Minibinder substitutions against an ArsR family transcriptional regulator

The binder covered a largely helical surface of an ArsR family transcriptional regulator from Pseudomonadota, along with a connecting loop and a little of a strand. The target sequence may represent a single domain of that protein.

Target sequence: MDAFSIQKARREQTRWRVLCWLDAHRPERMTDLALLALVQTLYQDATIHELQRELDYLADRNLLSIKRKGERWAMRLTYQGVDIVEYTVPCPDGIGRPKNPA

Starting minibinder, 82 residues: MKSSKKSSIAERKKELREAFKKLIEQGDLDDEEKRMFEVALNLFENSDDDEADEESIEVLKEVLTALIREIRRRRRRRRRRR

Modelled complex:
């Protein structure tokens, strides 16, 4: 696997894990600081900017909503995001959902 | 006692750390789950207790809640697959 494929897999895994953590945390929103700490359990060198880029990616596709209050972001799944995590719809390209629920 | 705000924050952080350690010690975690909790606990251990504030406590609470709920969600999926 080459370096480009590794970075693509990291972005897709990060997107998937963010959706999973938000689903488990429902109905409360999660802050970007908490999500960063969680992403760092997978990728220790993850940065807030890297995370925020993936959050914007997901928000642009209406899979989560972002509430921005000052410098803090707070996220919650949309109905479409819940459908992906619950395997009730096909997974769009760019999200690293496993074939079967873990 | 002086302002209890600082000691209350430190006490809350200690309580969260102990809850986290207790969850790890319950012993029903698989290797991936233990790794996730151990990395998160190291974030606790590396933070300066004297500089803890209410925001950092709320972040730590969010992280612990997310990890606990992730474990429960994974357990529910395993039961459905069996």
């Amino acid at each position: 696997m080459d370096a480009f494929s590794i970075q693509k897999a990291r972005r897709e895994q990060t997107r998937w894990r963010v959706l999973c953590w938000l689903d488990a945390h429902r109905p409360e929103r999660m802050t970007d600081l908490a999500l960063l700490a969680l992403v760092q359990t997978l990728y220790q060198d993850a940065t807030i900017h890297e995370l925020q880029r993936e959050l914007d990616y997901l928000a642009d596709r209406n899979l989560l909503s972002i509430k921005r209050k000052g410098e803090r972001w707070a996220m919650r799944l949309t109905y479409q995001g819940v459908d992906i995590v619950e395997y009730t719809v096909p997974c769009p390209d760019g999200i690293g959902r496993p074939k079967n629920p873990a | 006692m002086k302002s209890s705000k600082k000691s209350s924050i430190a006490e809350r952080k200690k309580e969260l750390r102990e809850a986290f350690k207790k969850l790890i010690e319950q012993g029903d975690l698989d290797d991936e789950e233990k790794r996730m909790f151990e990395v998160a606990l190291n974030l606790f251990e590396n933070s300066d207790d004297d500089e803890a504030d209410e925001e950092s406590i709320e972040v730590l609470k969010e992280v612990l809640t997310a990890l606990i709920r992730e474990i429960r969600r994974r357990r529910r999926r395993r039961r459905r697959r069996r």

The binder's third helix lay across a nonpolar patch formed by target Met30, Leu33, Ala34, Ala37 and Leu38, with its second helix alongside. A script chose the substitutions, making each mutant from the best design so far. All structures and binding effects here are computed predictions, plausible but unmeasured.

Mutant 1. V59W replaced a valine in the binder's third helix that rested against target Leu33 and Ala34. The mutant ranked lower than the starting design. No reliable pose was obtained, and the likely reason is that tryptophan's double ring was too bulky for this closely packed spot.

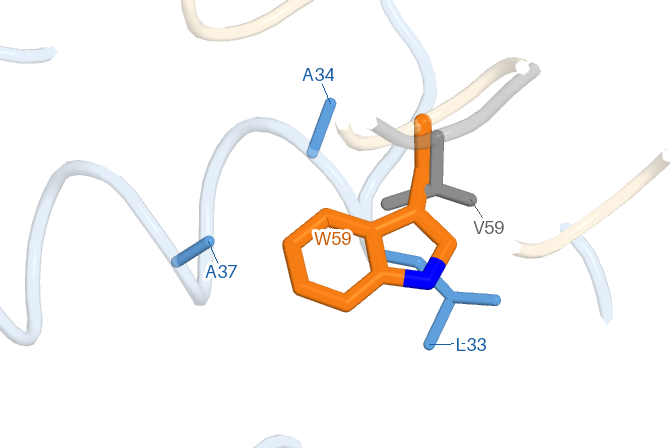
V59W beside target Leu33, Ala34 and Ala37, with the old side chain gray, the new one orange and target residues blue. In every panel, a dashed line is a polar contact in that particular model; the discussion ignores those that don't recur across predictions.

Mutant 2. R69N+R81W changed two binder arginines. Arg69 had touched target Ala24, hydrogen-bonded to the backbone of His25 and Arg26, and formed a salt bridge with Glu28. Arg81, in the tail, had bonded to the target's Pro101 backbone. The rank was essentially unchanged. Asn69 lay against Ala24 and bonded to its backbone, while Trp81 found no lasting partner. The lost contacts were apparently dispensable or compensated.

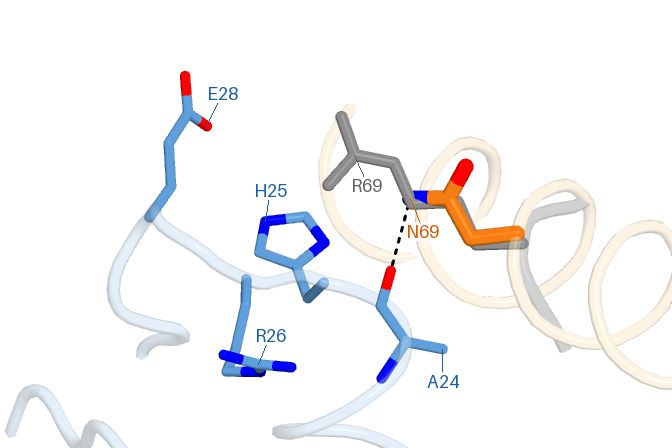
R69N with target Ala24, His25, Arg26 and Glu28.

Mutant 3. E62A+E70R+R77H altered the third helix. Binder Glu62 had hydrogen-bonded to target Thr31 and touched Ala34, Glu70 had a salt bridge with target Arg17, and Arg77 lay against target Pro101. This combination ranked lower and could not be docked with confidence. Alanine cannot make side-chain hydrogen bonds, and Arg70 would face a like charge, but neither explanation was isolated.

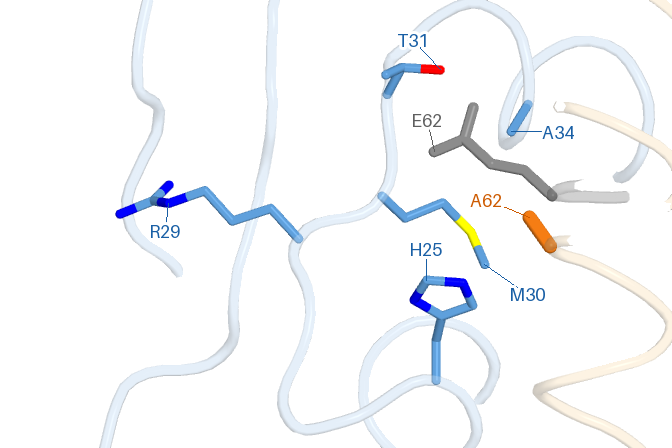
E62A near target Met30, Thr31 and Ala34.

Mutant 4. E70V changed only the binder glutamate paired with target Arg17. It ranked far lower, with no dependable pose. Valine offers no charge to the arginine, and its branched side chain is less comfortable in a helix, so either effect could have contributed.

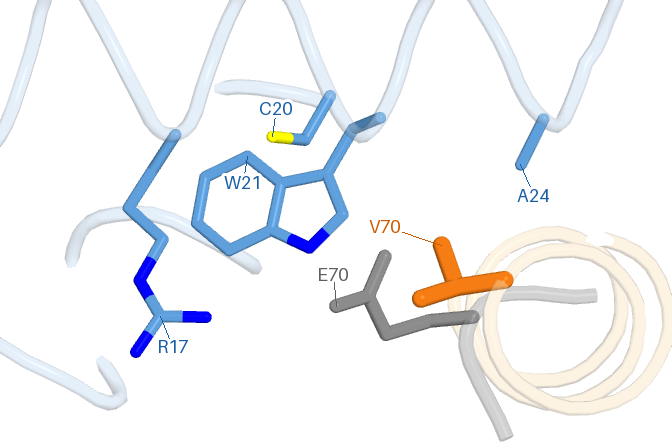
E70V facing target Arg17, Cys20, Trp21 and Ala24.

Mutant 5. V59F put an aromatic ring in place of the binder valine on target Leu33 and Ala34. The design ranked about level with the start. Phe59 kept those contacts and reached target Ala37, but the salt bridge from binder Glu70 to Arg17 disappeared. Added packing may have offset that loss, with a ring smaller than tryptophan's still finding room.

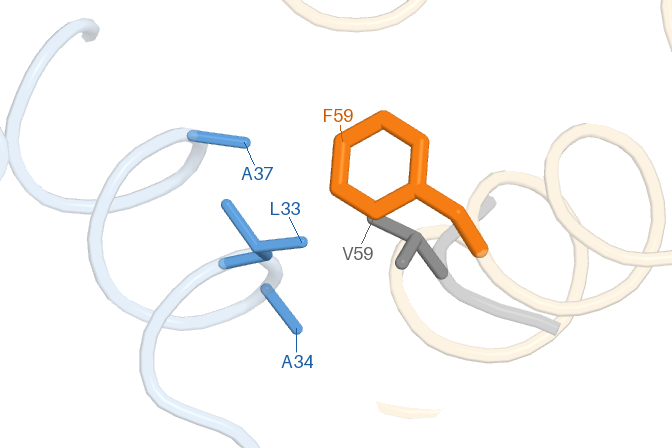
V59F against target Leu33, Ala34 and Ala37.

Mutant 6. E70D+R73Y shortened the binder's acidic partner for target Arg17 and replaced the arginine lying on target Ala24. The ranking hardly moved. Asp70 retained the salt bridge and touched target Trp21, while Tyr73 hydrogen-bonded to target Asp23. Set beside E70V, this suggested that the negative charge mattered more than the side chain's exact length.

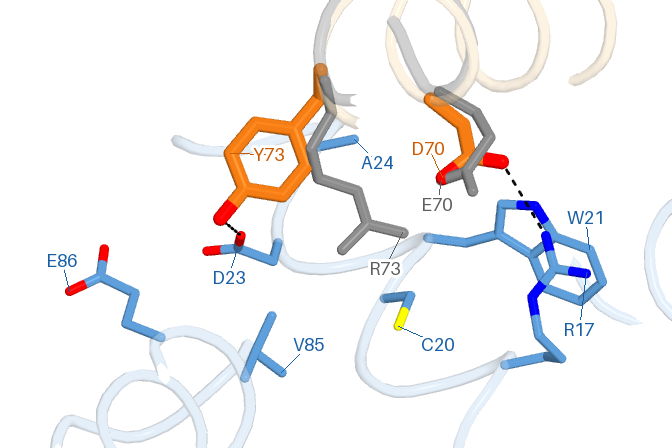
E70D and R73Y near target Arg17, Trp21, Asp23 and Ala24.

Mutant 7. E32Q+M36R+E70A spanned the second and third helices. Binder Glu32 had only grazed target Arg17, Met36 had grazed Arg17 and Thr41, and Glu70 held the salt bridge. The result ranked far lower, and its placement on the target was uncertain. Removing acids and adding a positive charge near Arg17 was probably unfavorable, although the share of each substitution is unknown.

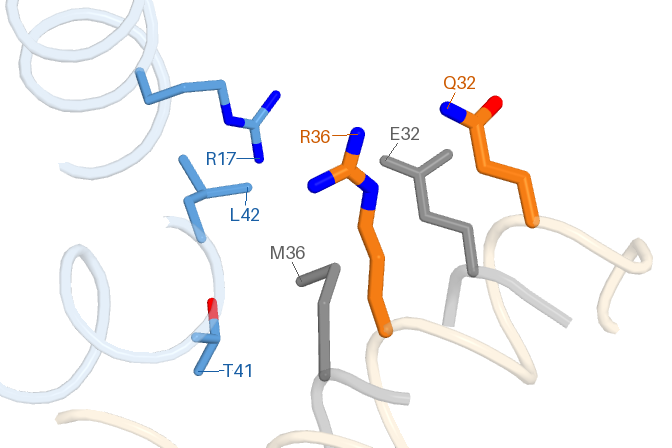
M36R and E32Q near target Arg17, Thr41 and Leu42.

Mutant 8. M36Q+L60F+E62Q replaced binder Met36, at the fringe of target Arg17 and Thr41; Leu60, which had no persistent target contact; and Glu62, which bonded to Thr31 and touched Ala34. The mutant ranked higher, and all three substitutions were carried forward. Gln36 hydrogen-bonded to Thr41 and lay against it. Gln62 kept the Thr31 bonds and the Ala34 contact while also meeting target His25 and Met30. Phe60 made no regular contact. Neutral amides may suit these partly nonpolar sites, since they hydrogen-bond without burying a charge, but no single substitution could be credited.

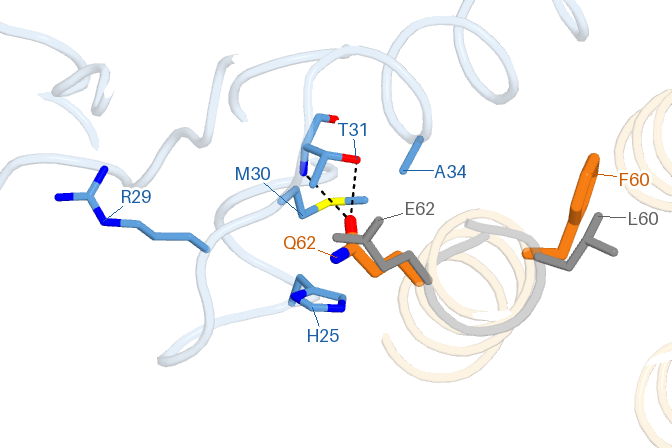
E62Q and L60F, with target His25, Met30, Thr31 and Ala34.

Mutant 9. L43A+R74W trimmed the second-helix leucine resting on target Ala37 and replaced a third-helix arginine close to the like charge of target Arg17. It ranked lower than the best design so far. Ala43 lost touch with the target, Trp74 settled on target Ala102, and binder Gln36 lost its hydrogen bond to Thr41. A looser second helix probably outweighed any relief of charge repulsion.

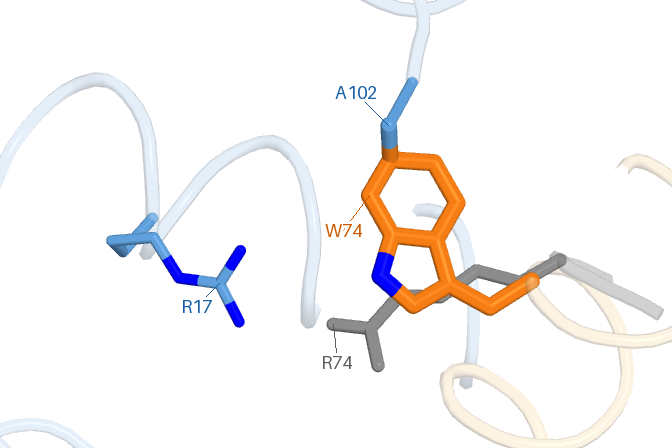
R74W with target Arg17 and Ala102.

Mutant 10. D53N+V59A neutralized a binder loop aspartate that had no sustained target contact and shrank the valine on target Leu33 and Ala34. The pair ranked far higher and became the best design so far. Ala59 still touched both residues, and Asn53 stayed off the target. Elsewhere, binder Phe60 now met target Ala37, and Leu43 met target Gln40. Small, helix-favoring alanine may have let the binder seat more snugly, though the loop substitution could also have helped.

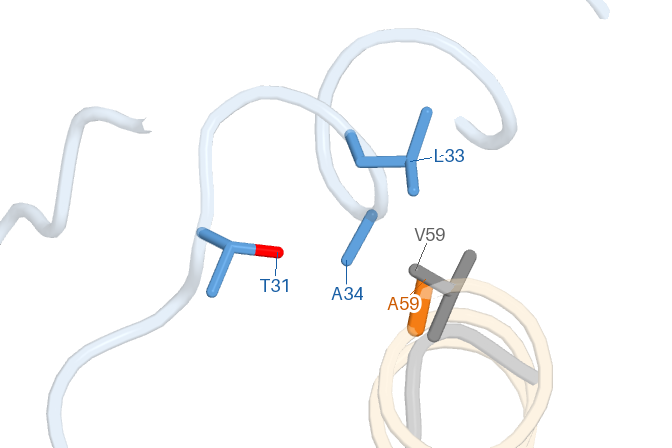
V59A beside target Thr31, Leu33 and Ala34.

Mutant 11. S56T added a methyl group to a serine early in the binder's third helix that just brushed target Leu33. This ranked higher and was kept. Thr56 also only brushed Leu33, and binder Leu43 lost its contact with target Gln40, so the contacts did not explain the gain.

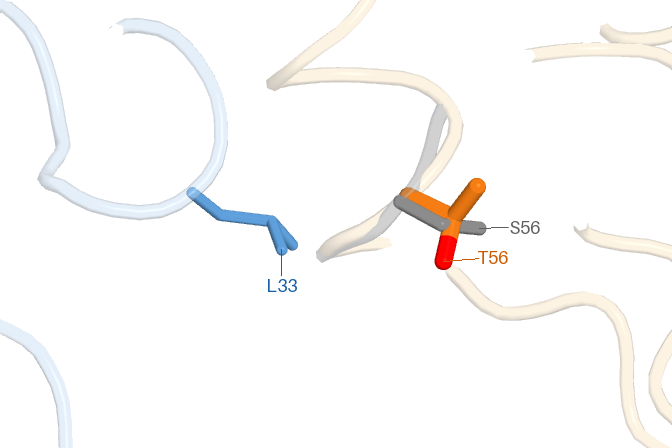
S56T next to target Leu33.

Mutant 12. A66V+R73Q changed binder Ala66, which now sat on target Trp21 and Met30, and Arg73, now in a salt bridge with target Asp23. The mutant ranked neither clearly higher nor lower. Val66 additionally reached target His25 and Leu38, Gln73 scarcely met Asp23, and binder Leu43 regained Gln40. Extra packing may have balanced the lost salt bridge, or both may have mattered little.

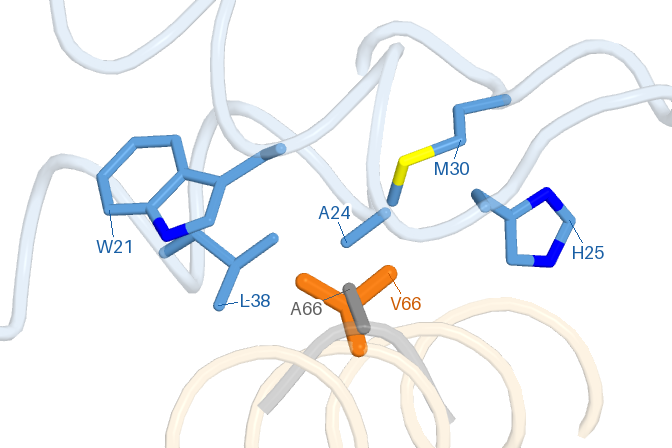
A66V among target Trp21, His25, Met30 and Leu38.

Mutant 13. K13M+L29M+R35Q replaced binder Lys13 in the first helix and Leu29 in a loop, neither in regular contact with the target, and second-helix Arg35, which bonded to the backbone of target Thr41. The mutant ranked lower. None of the new side chains held on to the target, and binder Phe44 took over from Phe60 on Ala37. Glutamine was perhaps too short to keep the backbone bond, though the methionines might also have disturbed the binder's own packing.

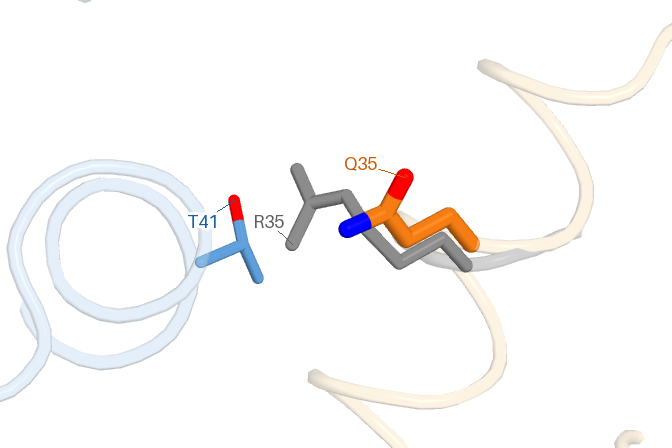
R35Q near target Thr41.

Mutant 14. E32F+E70L made two binder glutamates hydrophobic. Glu32 had no stable target contact at this stage, whereas Glu70 paired with target Arg17 and hydrogen-bonded to Trp21. The design ranked lower. Phe32 skimmed target Arg17 and Leu42, Leu70 lay on Ala24, and binder Leu43 touched Gln40. These nonpolar contacts apparently could not replace the acid's interactions, in keeping with E70V.

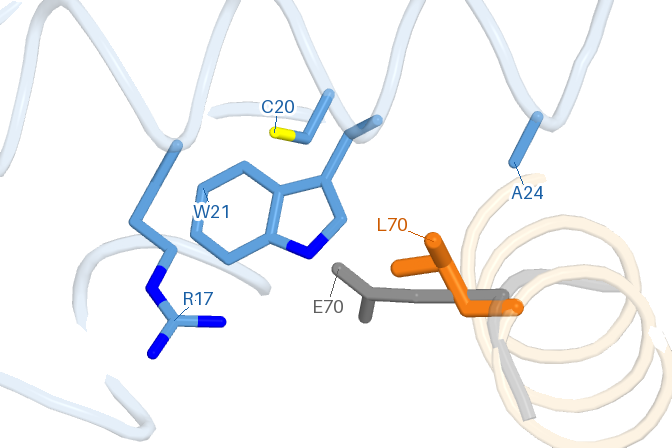
E70L with target Arg17, Trp21 and Ala24.

Mutant 15. A10I+R12E+V39G altered binder Ala10 and Arg12, first-helix residues with no lasting target contact, and second-helix Val39, which rested on target Thr41. The rank stayed about where it was. Ile10 and Glu12 remained off the interface, Gly39 hardly reached Thr41, and binder Leu43 picked up Gln40. The valine's packing therefore seemed a minor or replaceable contribution.

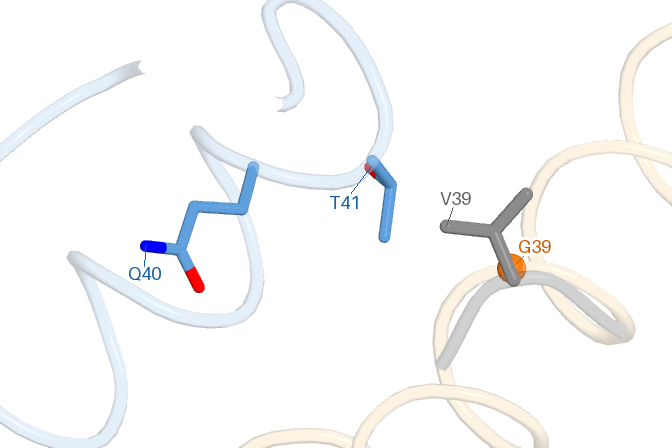
V39G beside target Gln40 and Thr41.

Mutant 16. E55D+L67A shortened two third-helix side chains: Glu55, lying against Arg72 on the target's strand, and Leu67, lying against target Leu38. This mutant ranked far lower. Asp55 kept the Arg72 contact and formed a salt bridge with it, and binder Leu43 touched Gln40, but Ala67 no longer reached the target. A gap over Leu38 was the likeliest cause, although aspartate's weaker preference for helices may have added to it.

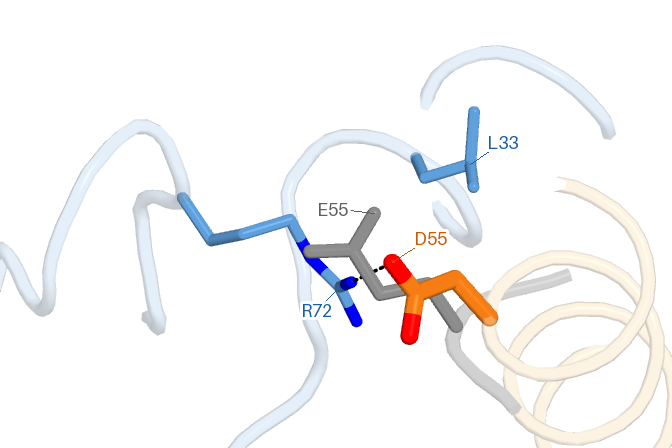
E55D near target Leu33 and Arg72.

Mutant 17. A59F enlarged the binder alanine on target Leu33 and Ala34. It ranked far lower and gave no trustworthy pose. Phenylalanine had been tolerated here in the starting design, where it reached target Ala37. Binder Phe60 now occupied that contact, so the rings may have competed for space, or the new ring may have undone the snug fit that alanine allowed.

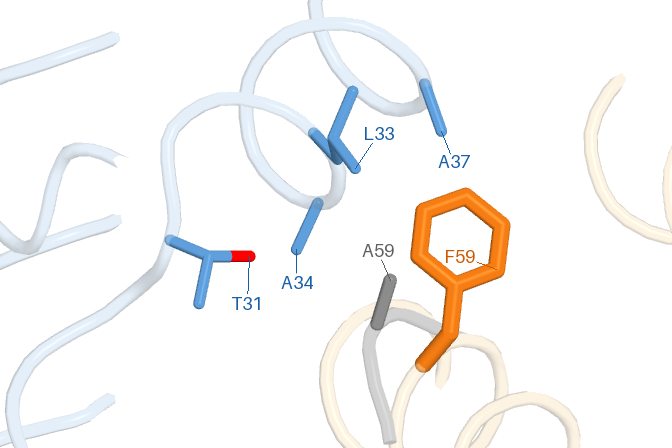
A59F with target Thr31, Leu33, Ala34 and Ala37.

The best design overall was mutant 11, carrying M36Q+D53N+S56T+V59A+L60F+E62Q. It ranked far higher than the start, and its interface was predicted with confidence.

Final sequence: MKSSKKSSIAERKKELREAFKKLIEQGDLDDEEKRQFEVALNLFENSDDDEANEETIEAFKQVLTALIREIRRRRRRRRRRR

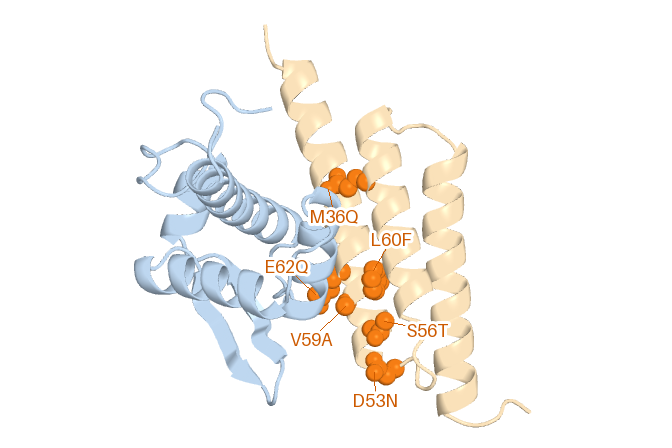
The final complex, with the target pale blue, the binder pale orange and side chains differing from the start as orange spheres.

Against this target, the predictions favored a closely fitted hydrophobic center on the binder's third helix: small Ala59 over target Leu33 and Ala34, Val63 over Ala34 and Leu38, and a side chain as long as Leu67 to reach Leu38. Binder Leu43 and Phe60 covered target Ala37, and either alanine or valine fitted at position 66 over Trp21 and Met30. Around this center, the models favored an acid at binder position 70 for target Arg17, Gln62 for the Thr31 backbone, and Gln36 and Arg35 for Thr41. Threonine was preferred to serine at 56, for no evident reason. Binder positions 39, 69, 73 and 81 appeared more forgiving, although most of these preferences came from combined substitutions.

The predictions argued against aromatic bulk at binder position 59, especially alongside Phe60, against nonpolar or positive residues at 70, and against cutting Leu43 or Leu67 back to alanine.